Q: How does a binder grip a surface where positive and negative side chains crowd around a few hydrophobic ones? The target is a CRM domain-containing protein from Sulfodiicoccus acidiphilus, possibly just one domain of it.

Target: MSVGKRGLTEGSLNEISKRLKREGILKVRMRVAVEDRERFAVDASRRLGAKLLEVRGNTFIVVRDEASTGRGKGSS

Starting nanobody: QVQLQESGGGLVQAGGSLRLSCAVSGISVRNRQLYWYRQAPGKQRELVAIILRSGPPFYADSAKGRFTISRDNTKNTVYLQMDNLKPEDTAVYYCNADDGYDDYWGQGTQVTVSS

Structure prediction before any mutation:
Amino acid sequence: MSVGKRGLTEGSLNEISKRLKREGILKVRMRVAVEDRERFAVDASRRLGAKLLEVRGNTFIVVRDEASTGRGKGSS
Amino acid sequence: QVQLQESGGGLVQAGGSLRLSCAVSGISVRNRQLYWYRQAPGKQRELVAIILRSGPPFYADSAKGRFTISRDNTKNTVYLQMDNLKPEDTAVYYCNADDGYDDYWGQGTQVTVSS
């Protein structure tokens, strides 16, 4: 999934949130023009209520926070 | 020239198993972060599994406990072992090599799971 074209719009956040809830993990690609990639990824993960797993080059990986999804305490 | 070629897809009964292969040329799978994705008809492409440079692999919820990603550095190949397959696993499966800068994709291999 890529967000760099339009930045973090409400529409993009809603789409990412729905997919993350369903799938549990996403790789998100930032545009090359994103000025501070780590700050962008941290802000995105916070606004999603997600855990930031890794920032690498122009990508970051978010994982669903188990406490926020209503899933059991199982490993997922 | 970098190429990724998936294979090993096919038709299988529910509960069955398949092993997908992604043969990579032009870059090494050694010390790279590699991914399996899938796309079912009418749905968005979704991440299935990640193999990191080091440490444990990561899986989407739909794959946990049933799928295993691995690599063979000698053959420069990445695998997805899929066990206990379900009809909802029916999709085209894609291999992806992405170092955060260069983003390489294969053409995909069809997996069809009948009930």
């Amino acid at each position: 999934m890529s967000v760099g074209k339009r930045g973090l719009t409400e529409g993009s956040l809603n789409e990412i949130s729905k997919r993350l809830k369903r799938e549990g993990i996403l790789k998100v690609r930032m545009r090359v023009a994103v000025e501070d990639r780590e700050r962008f990824a941290v802000d995105a993960s916070r606004r999603l209520g997600a855990k930031l797993l890794e920032v690498r080059g122009n990508t970051f990986i978010v994982v669903r926070d188990e406490a926020s999804t209503g899933r059991g305490k199982g490993s997922s | 020239q970098v190429q990724l070629q998936e294979s090993g897809g096919g038709l299988v009964q529910a509960g069955g198993s398949l092993r997908l292969s992604c043969a990579v040329s032009g870059i090494s799978v050694r010390n790279r972060q590699l991914y399996w994705y899938r796309q079912a008809p009418g749905k968005q492409r979704e991440l299935v599994a990640i193999i990191l440079r080091s440490g444990p692999p990561f899986y989407a919820d739909s794959a946990k406990g049933r799928f295993t990603i691995s690599r063979d550095n000698t053959k420069n190949t990445v695998y997805l072992q899929m066990d206990n397959l379900k009809p909802e696993d029916t999709a085209v499966y894609y291999c992806n090599a992405d170092d955060g800068y260069d983003d390489y994709w294969g053409q995909g291999t069809q997996v069809t799971v009948s009930s």

A: Burying a charge costs it its water, so it generally needs a partner in return. Every structure and binding change here is computed by a model that judges each variant's interface, not measured. Swaps are always in the binder, and numbering runs sequentially along each chain, without an antibody scheme.

Q: What does Phe58→Ile + Tyr101→Arg do in the first round?

A: The variant is predicted to bind more weakly than the start. CDR2 and CDR3 each lose an aromatic ring, but neither design can be placed reliably on the target, so no contact explains the result.

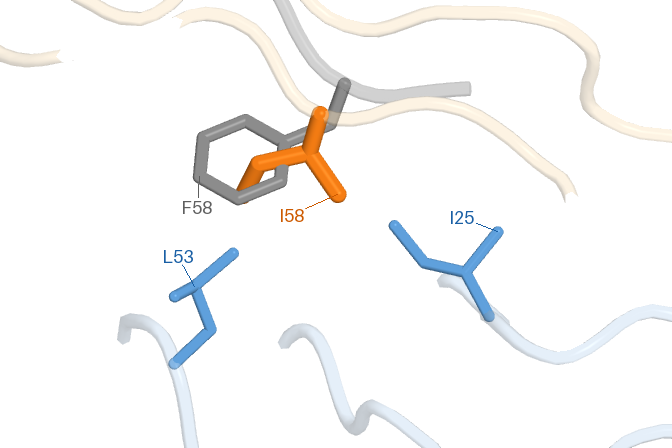
Phe58→Ile is shown with target Ile25 and Leu53, with the old side chain gray, the new one orange and target residues blue. Here and below, any dashes link polar atoms that lie close in one sampled model; the description keeps to bonds found in a majority of the models.

Q: And Asp103→Tyr, in CDR3?

A: It is computed to be unfavorable. A small acid becomes a large neutral ring, and the binding geometry stays uncertain, so either charge or size could matter.

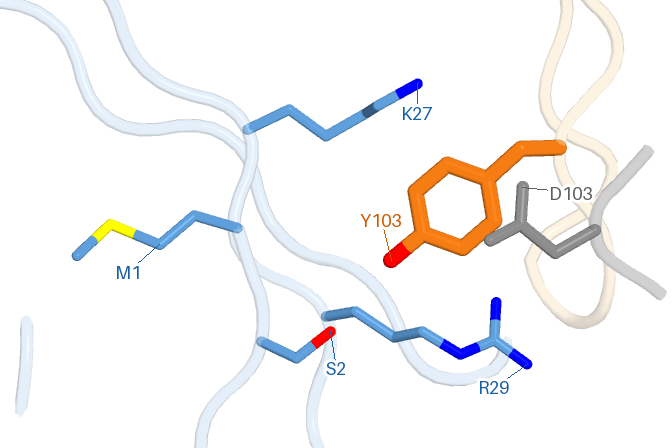
Asp103→Tyr appears with target Met1, Ser2, Lys27 and Arg29.

Q: What about Tyr59→Asn + Asp103→Gly?

A: The pair is predicted to be harmful. CDR2 gives up a ring while CDR3 trades a charge for flexibility, with no dependable contacts to interpret.

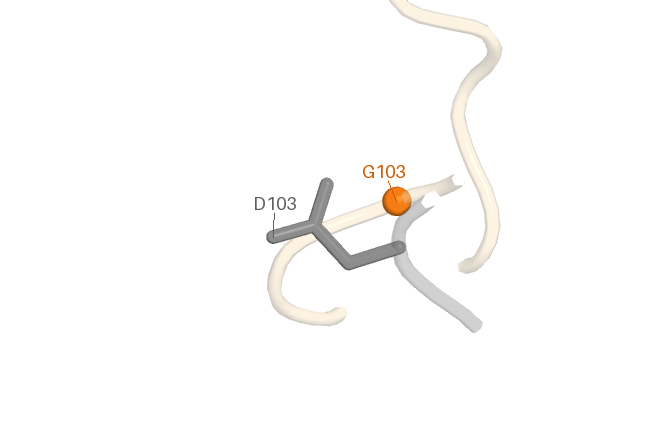
Asp103→Gly is shown with the old binder laid onto the new pose and no target residue close enough to draw.

Q: How does Phe58→Ile + Tyr59→Ile + Asp98→Gln + Gly100→Trp fare?

A: Weaker binding is predicted. Two CDR2 aromatics become branched hydrocarbons, and CDR3 loses an acid and gains bulk. The placement remains doubtful, and no single swap can be blamed.

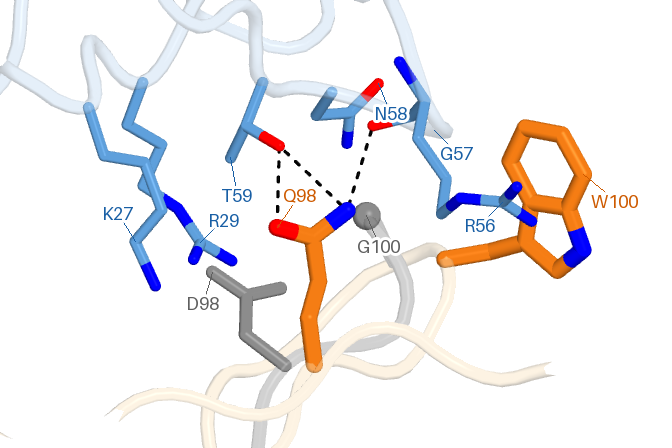
Gly100→Trp and Asp98→Gln are drawn with target Lys27, Arg29 and Arg56 through Thr59.

Q: And Gln33→Tyr + Asp99→Tyr + Tyr101→Thr + Asp103→Gln?

A: This set is computed to be unfavorable. It puts a ring in CDR1, shifts one within CDR3 and removes two acids, without yielding a trustworthy complex.

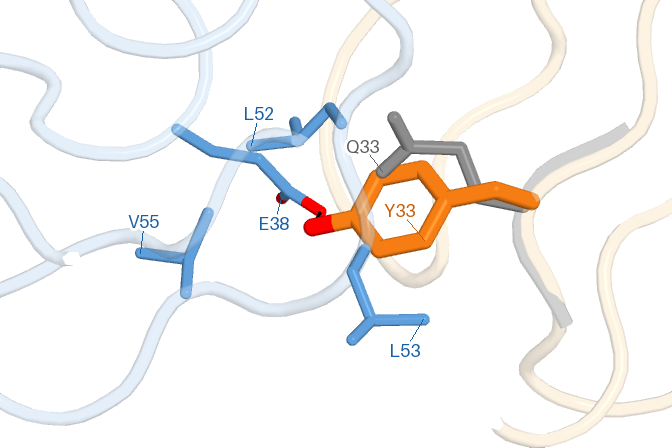
Gln33→Tyr appears with target Glu38, Leu52, Leu53 and Val55, the old binder overlaid on the new pose.

Q: What comes of Gly100→Asp + Tyr101→Thr?

A: The design is predicted to bind more weakly. CDR3 gains an acid but loses a flexible glycine and a ring. Its position on the target is unresolved, leaving the cause open.

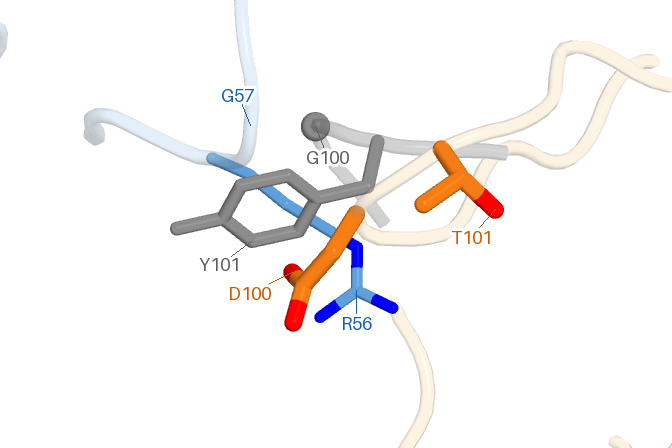
Gly100→Asp and Tyr101→Thr appear with target Arg56 and Gly57, the old binder overlaid on the new pose.

Q: What about Tyr101→Trp?

A: It is predicted to be harmless, leaving binding about the same. The nanobody now takes a definite position, with the larger ring resting against target Arg37, Gly57 and Asn58. That patch seems to accommodate an aromatic, but the start remains the running best.

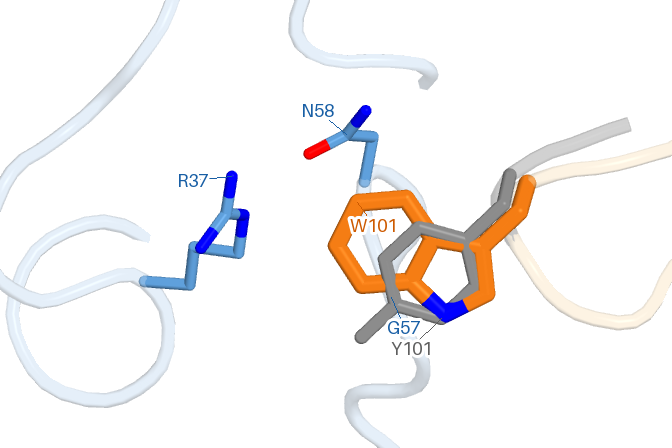
Tyr101→Trp is shown with target Arg37, Gly57 and Asn58.

Q: And Asp98→Glu?

A: That swap is predicted to be harmful. The charge is unchanged and the side chain grows by one methylene, so length may matter at this CDR3 position, though no reliable structure shows how.

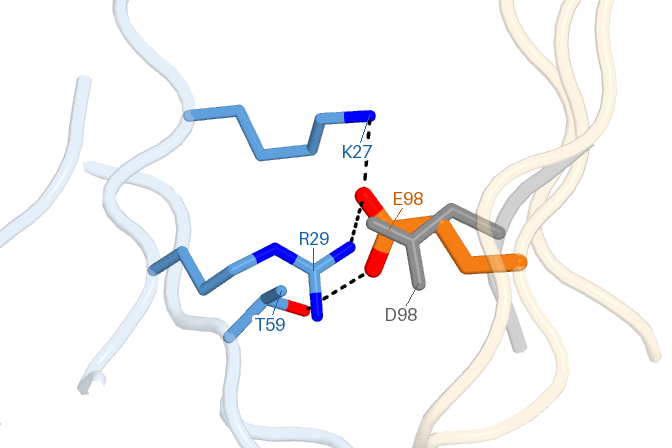
Asp98→Glu is drawn with target Lys27, Arg29 and Thr59.

Q: How does Tyr101→Arg + Asp103→Tyr do?

A: It is computed to be unfavorable, as Asp103→Tyr is alone. Both swaps make CDR3 less negative, but the docking is too uncertain to identify any repulsion.

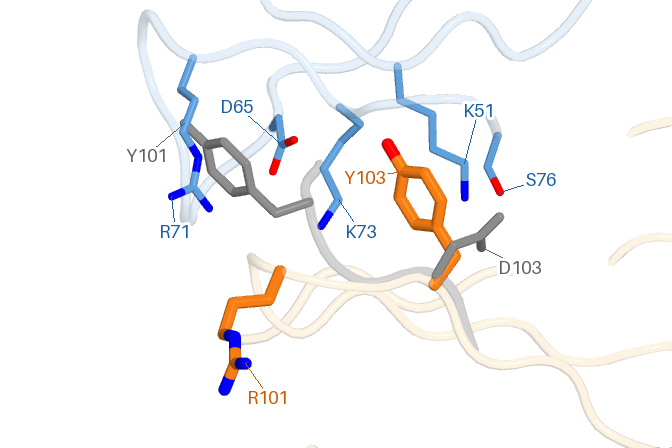
Asp103→Tyr and Tyr101→Arg appear with target Lys51, Asp65, Arg71 and Lys73, the old binder overlaid on the new pose.

Q: What of Gln33→Leu + Leu52→Gly + Asp98→Asn + Tyr101→Gly?

A: This variant is predicted to bind more weakly. CDR1 becomes greasier, an acid is neutralized, and the new glycines may loosen CDR2 and CDR3. There are no firm contacts to test that idea against.

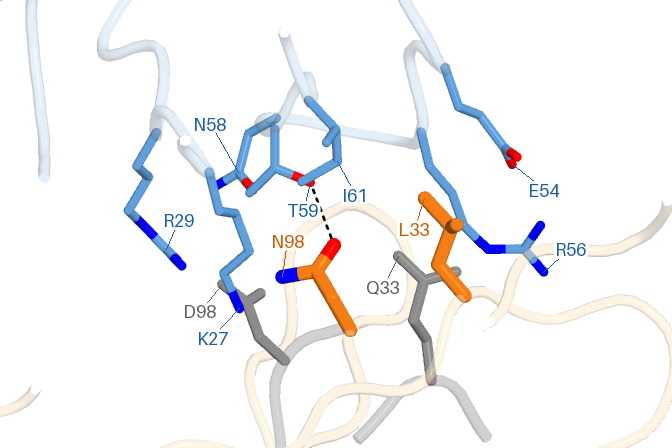
Asp98→Asn and Gln33→Leu are shown with target residues including Lys27, Arg29, Glu54 and Arg56.

Q: And Gln33→Trp + Asp98→Ile?

A: Together they are predicted to be harmful. Hydrophobic side chains replace polar ones in CDR1 and CDR3, and the nanobody still finds no clear seat.

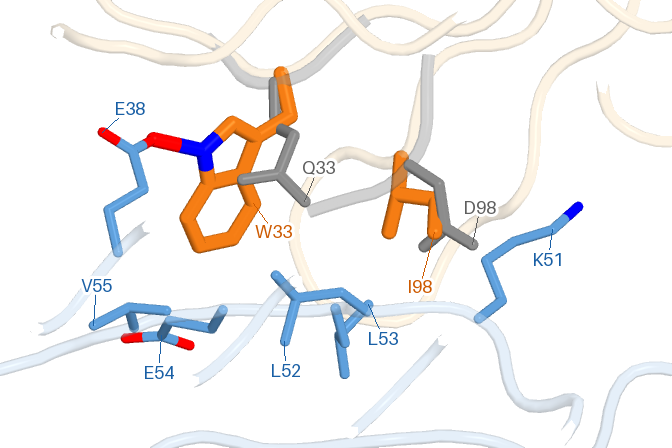
Gln33→Trp and Asp98→Ile appear with target Glu38 and Lys51 through Val55, the old binder overlaid on the new pose.

Q: What does Asp99→Tyr do by itself?

A: Binding is predicted to weaken. Once more a CDR3 acid gives way to a ring, which hints that the loop's negative charge is useful, although the contacts remain unknown.

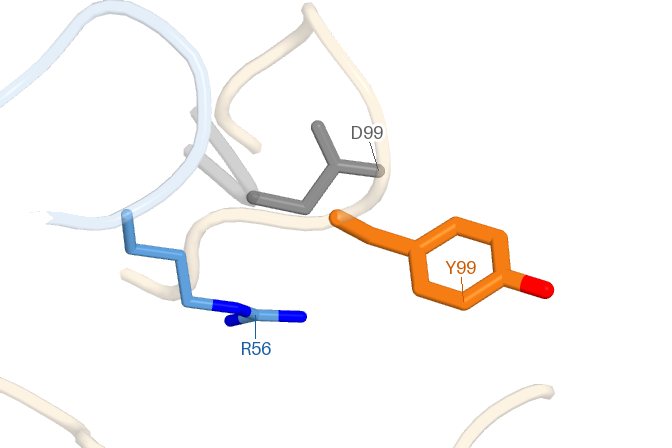
Asp99→Tyr is drawn with target Arg56.

Q: How about Phe58→Trp + Asp103→Trp?

A: The pair is computed to be unfavorable. Extra aromatic surface in CDR2 and CDR3 brings no convincing fit, and the running best is still the start.

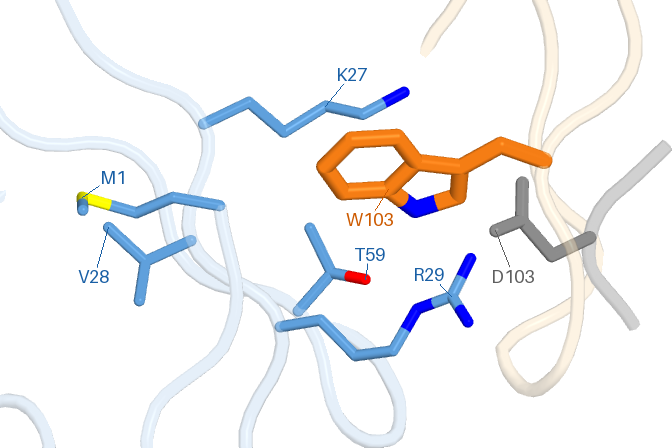
Asp103→Trp is shown with target Met1, Lys27, Val28, Arg29 and Thr59.

Q: And Asp103→Glu?

A: This design is predicted to bind more tightly and becomes the running best. Where the aspartate version has no settled placement, binder Glu103 forms salt bridges with Lys27 and Arg29 on a target strand. The extra methylene probably brings the carboxylate within reach of them. The tyrosine, glycine, glutamine and tryptophan tried here all lack that charge.

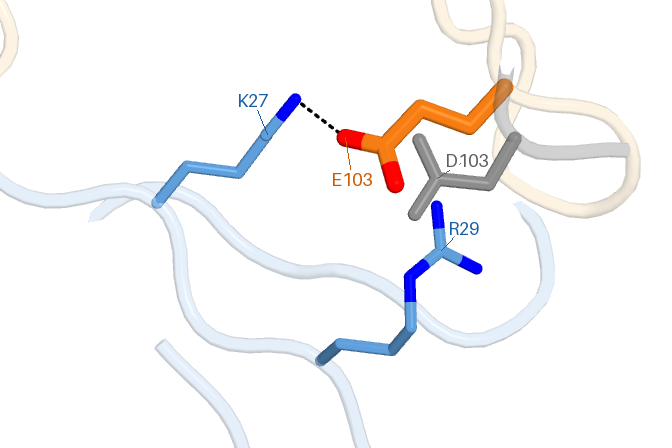
Asp103→Glu appears with target Lys27 and Arg29.

Q: From there, what does Gln33→Arg + Asp98→Asn + Tyr101→Gly + Glu103→Asp do?

A: The variant is predicted to bind far more weakly, so the running best stands. Beforehand, binder Asp98 and Glu103 both pair with target Lys27 and Arg29, binder Tyr101 lies against target Gly57, and binder Gln33 grazes target Glu54, Arg56 and Ile61. Afterward, no dependable arrangement remains. Neutralizing one acid and shortening the other plausibly undoes the salt bridges, while the ring is gone and the new arginine could repel target Arg56. This round cannot separate those effects.

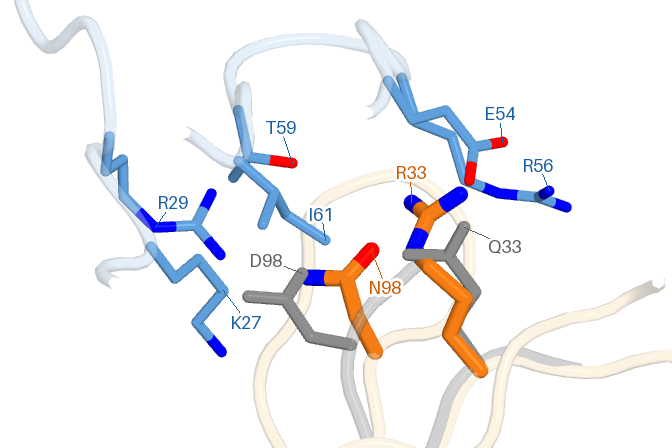
Gln33→Arg and Asp98→Asn appear with target Lys27, Arg29, Glu54 and Arg56, the variant overlaid on the earlier design's pose.

Q: What about Arg53→Glu + Pro57→Thr, both in CDR2?

A: Much tighter binding is predicted, and both swaps join Glu103 in the running best. Binder Arg53 makes a salt bridge with target Glu54, but also presses against the like-charged target Arg56. Glutamate gives up that bridge and forms one with Arg56, still lying against it. Elsewhere, binder Gln33 settles against Arg56 too, and binder Phe58 loses its packing with target Ile25.

Turning repulsion into attraction is the likely explanation, since binder position 57 has no steady target contact as either proline or threonine. Still, neither swap is tested alone, and removing a proline could reshape the loop.

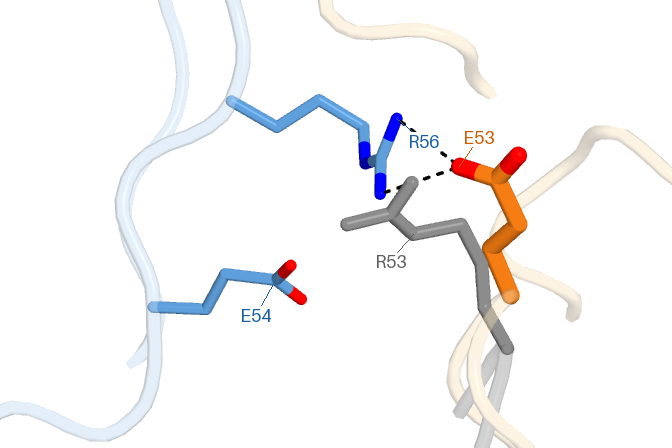
Arg53→Glu is shown with target Glu54 and Arg56.

Q: And Ser28→Thr + Gln33→Glu + Leu52→His + Pro56→Asp?

A: The set is predicted to be helpful, and all four swaps are carried forward. In CDR1, Gln33 hydrogen-bonds to target Glu54 and leans on target Arg56. Glutamate keeps the Arg56 packing and adds a salt bridge to it, but trades the hydrogen bond for a like-charge approach to Glu54. In CDR2, Leu52 only brushes target Glu54 and Ile61, and histidine meets target Glu54 and Arg56 just as lightly. Binder positions 28 and 56 make no lasting contact before or after.

Meanwhile, framework Tyr37 gains a hydrogen bond to target Lys27, and binder Asp61 is no longer near the like-charged target Glu66. Packing is lost between binder Leu47 and target Leu26, and between binder Glu53 and target Arg56, though that pair's salt bridge survives. A second acid at Arg56 may outweigh the costs, but the credit belongs to the set.

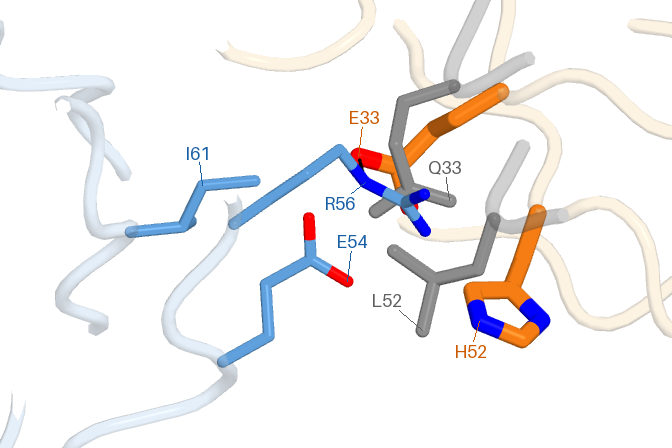
Gln33→Glu and Leu52→His are drawn with target Glu54, Arg56 and Ile61.

Q: Which design is best overall?

A: The one carrying Ser28→Thr + Gln33→Glu + Leu52→His + Arg53→Glu + Pro56→Asp + Pro57→Thr + Asp103→Glu. It is predicted to bind far more tightly than the start, with a confidently modelled interface.

Its sequence: QVQLQESGGGLVQAGGSLRLSCAVSGITVRNRELYWYRQAPGKQRELVAIIHESGDTFYADSAKGRFTISRDNTKNTVYLQMDNLKPEDTAVYYCNADDGYDEYWGQGTQVTVSS

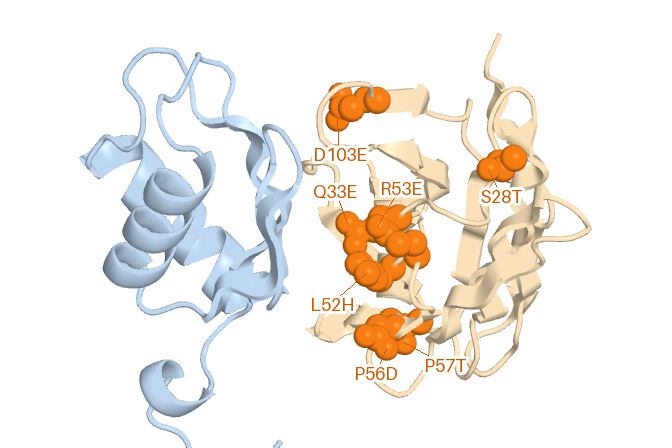
The whole final complex is shown with the target pale blue, the binder pale orange and side chains that differ from the start as orange spheres.

Q: So what does this target want from a binder?

A: The predictions favor acids placed to meet the basic side chains on its strands. In the final design, binder Asp98 pairs with target Lys27 and Arg29, binder Glu103 with target Arg29, and binder Glu33 and Glu53 with target Arg56. Length appears to matter alongside charge, with glutamate preferred at 103 but aspartate at 98, at least in the starting design.

Packing and hydrogen bonds surround those pairs. Binder Tyr101 covers target Gly57 and Asn58, where tryptophan also seems tolerated, and the backbone of binder Gly100 hydrogen-bonds to target Arg29 and Asn58. Binder Tyr35, Tyr37 and Asn96 gather around target Lys27. The binder's hydrophobic Leu47, Ile50 and Phe58 meet target Ile25, Ile61 and Leu53, respectively. Its framework also reaches target Arg19 through Gln44 and Arg45, and target Glu23 and Arg64 through Asp61, although no round tests those positions.

The predictions argue against putting a positive charge beside target Arg56, or replacing CDR3 acids with neutral or bulky groups. They also lean toward keeping the ring at binder position 101, though that evidence, like much of the rest, comes from combined swaps.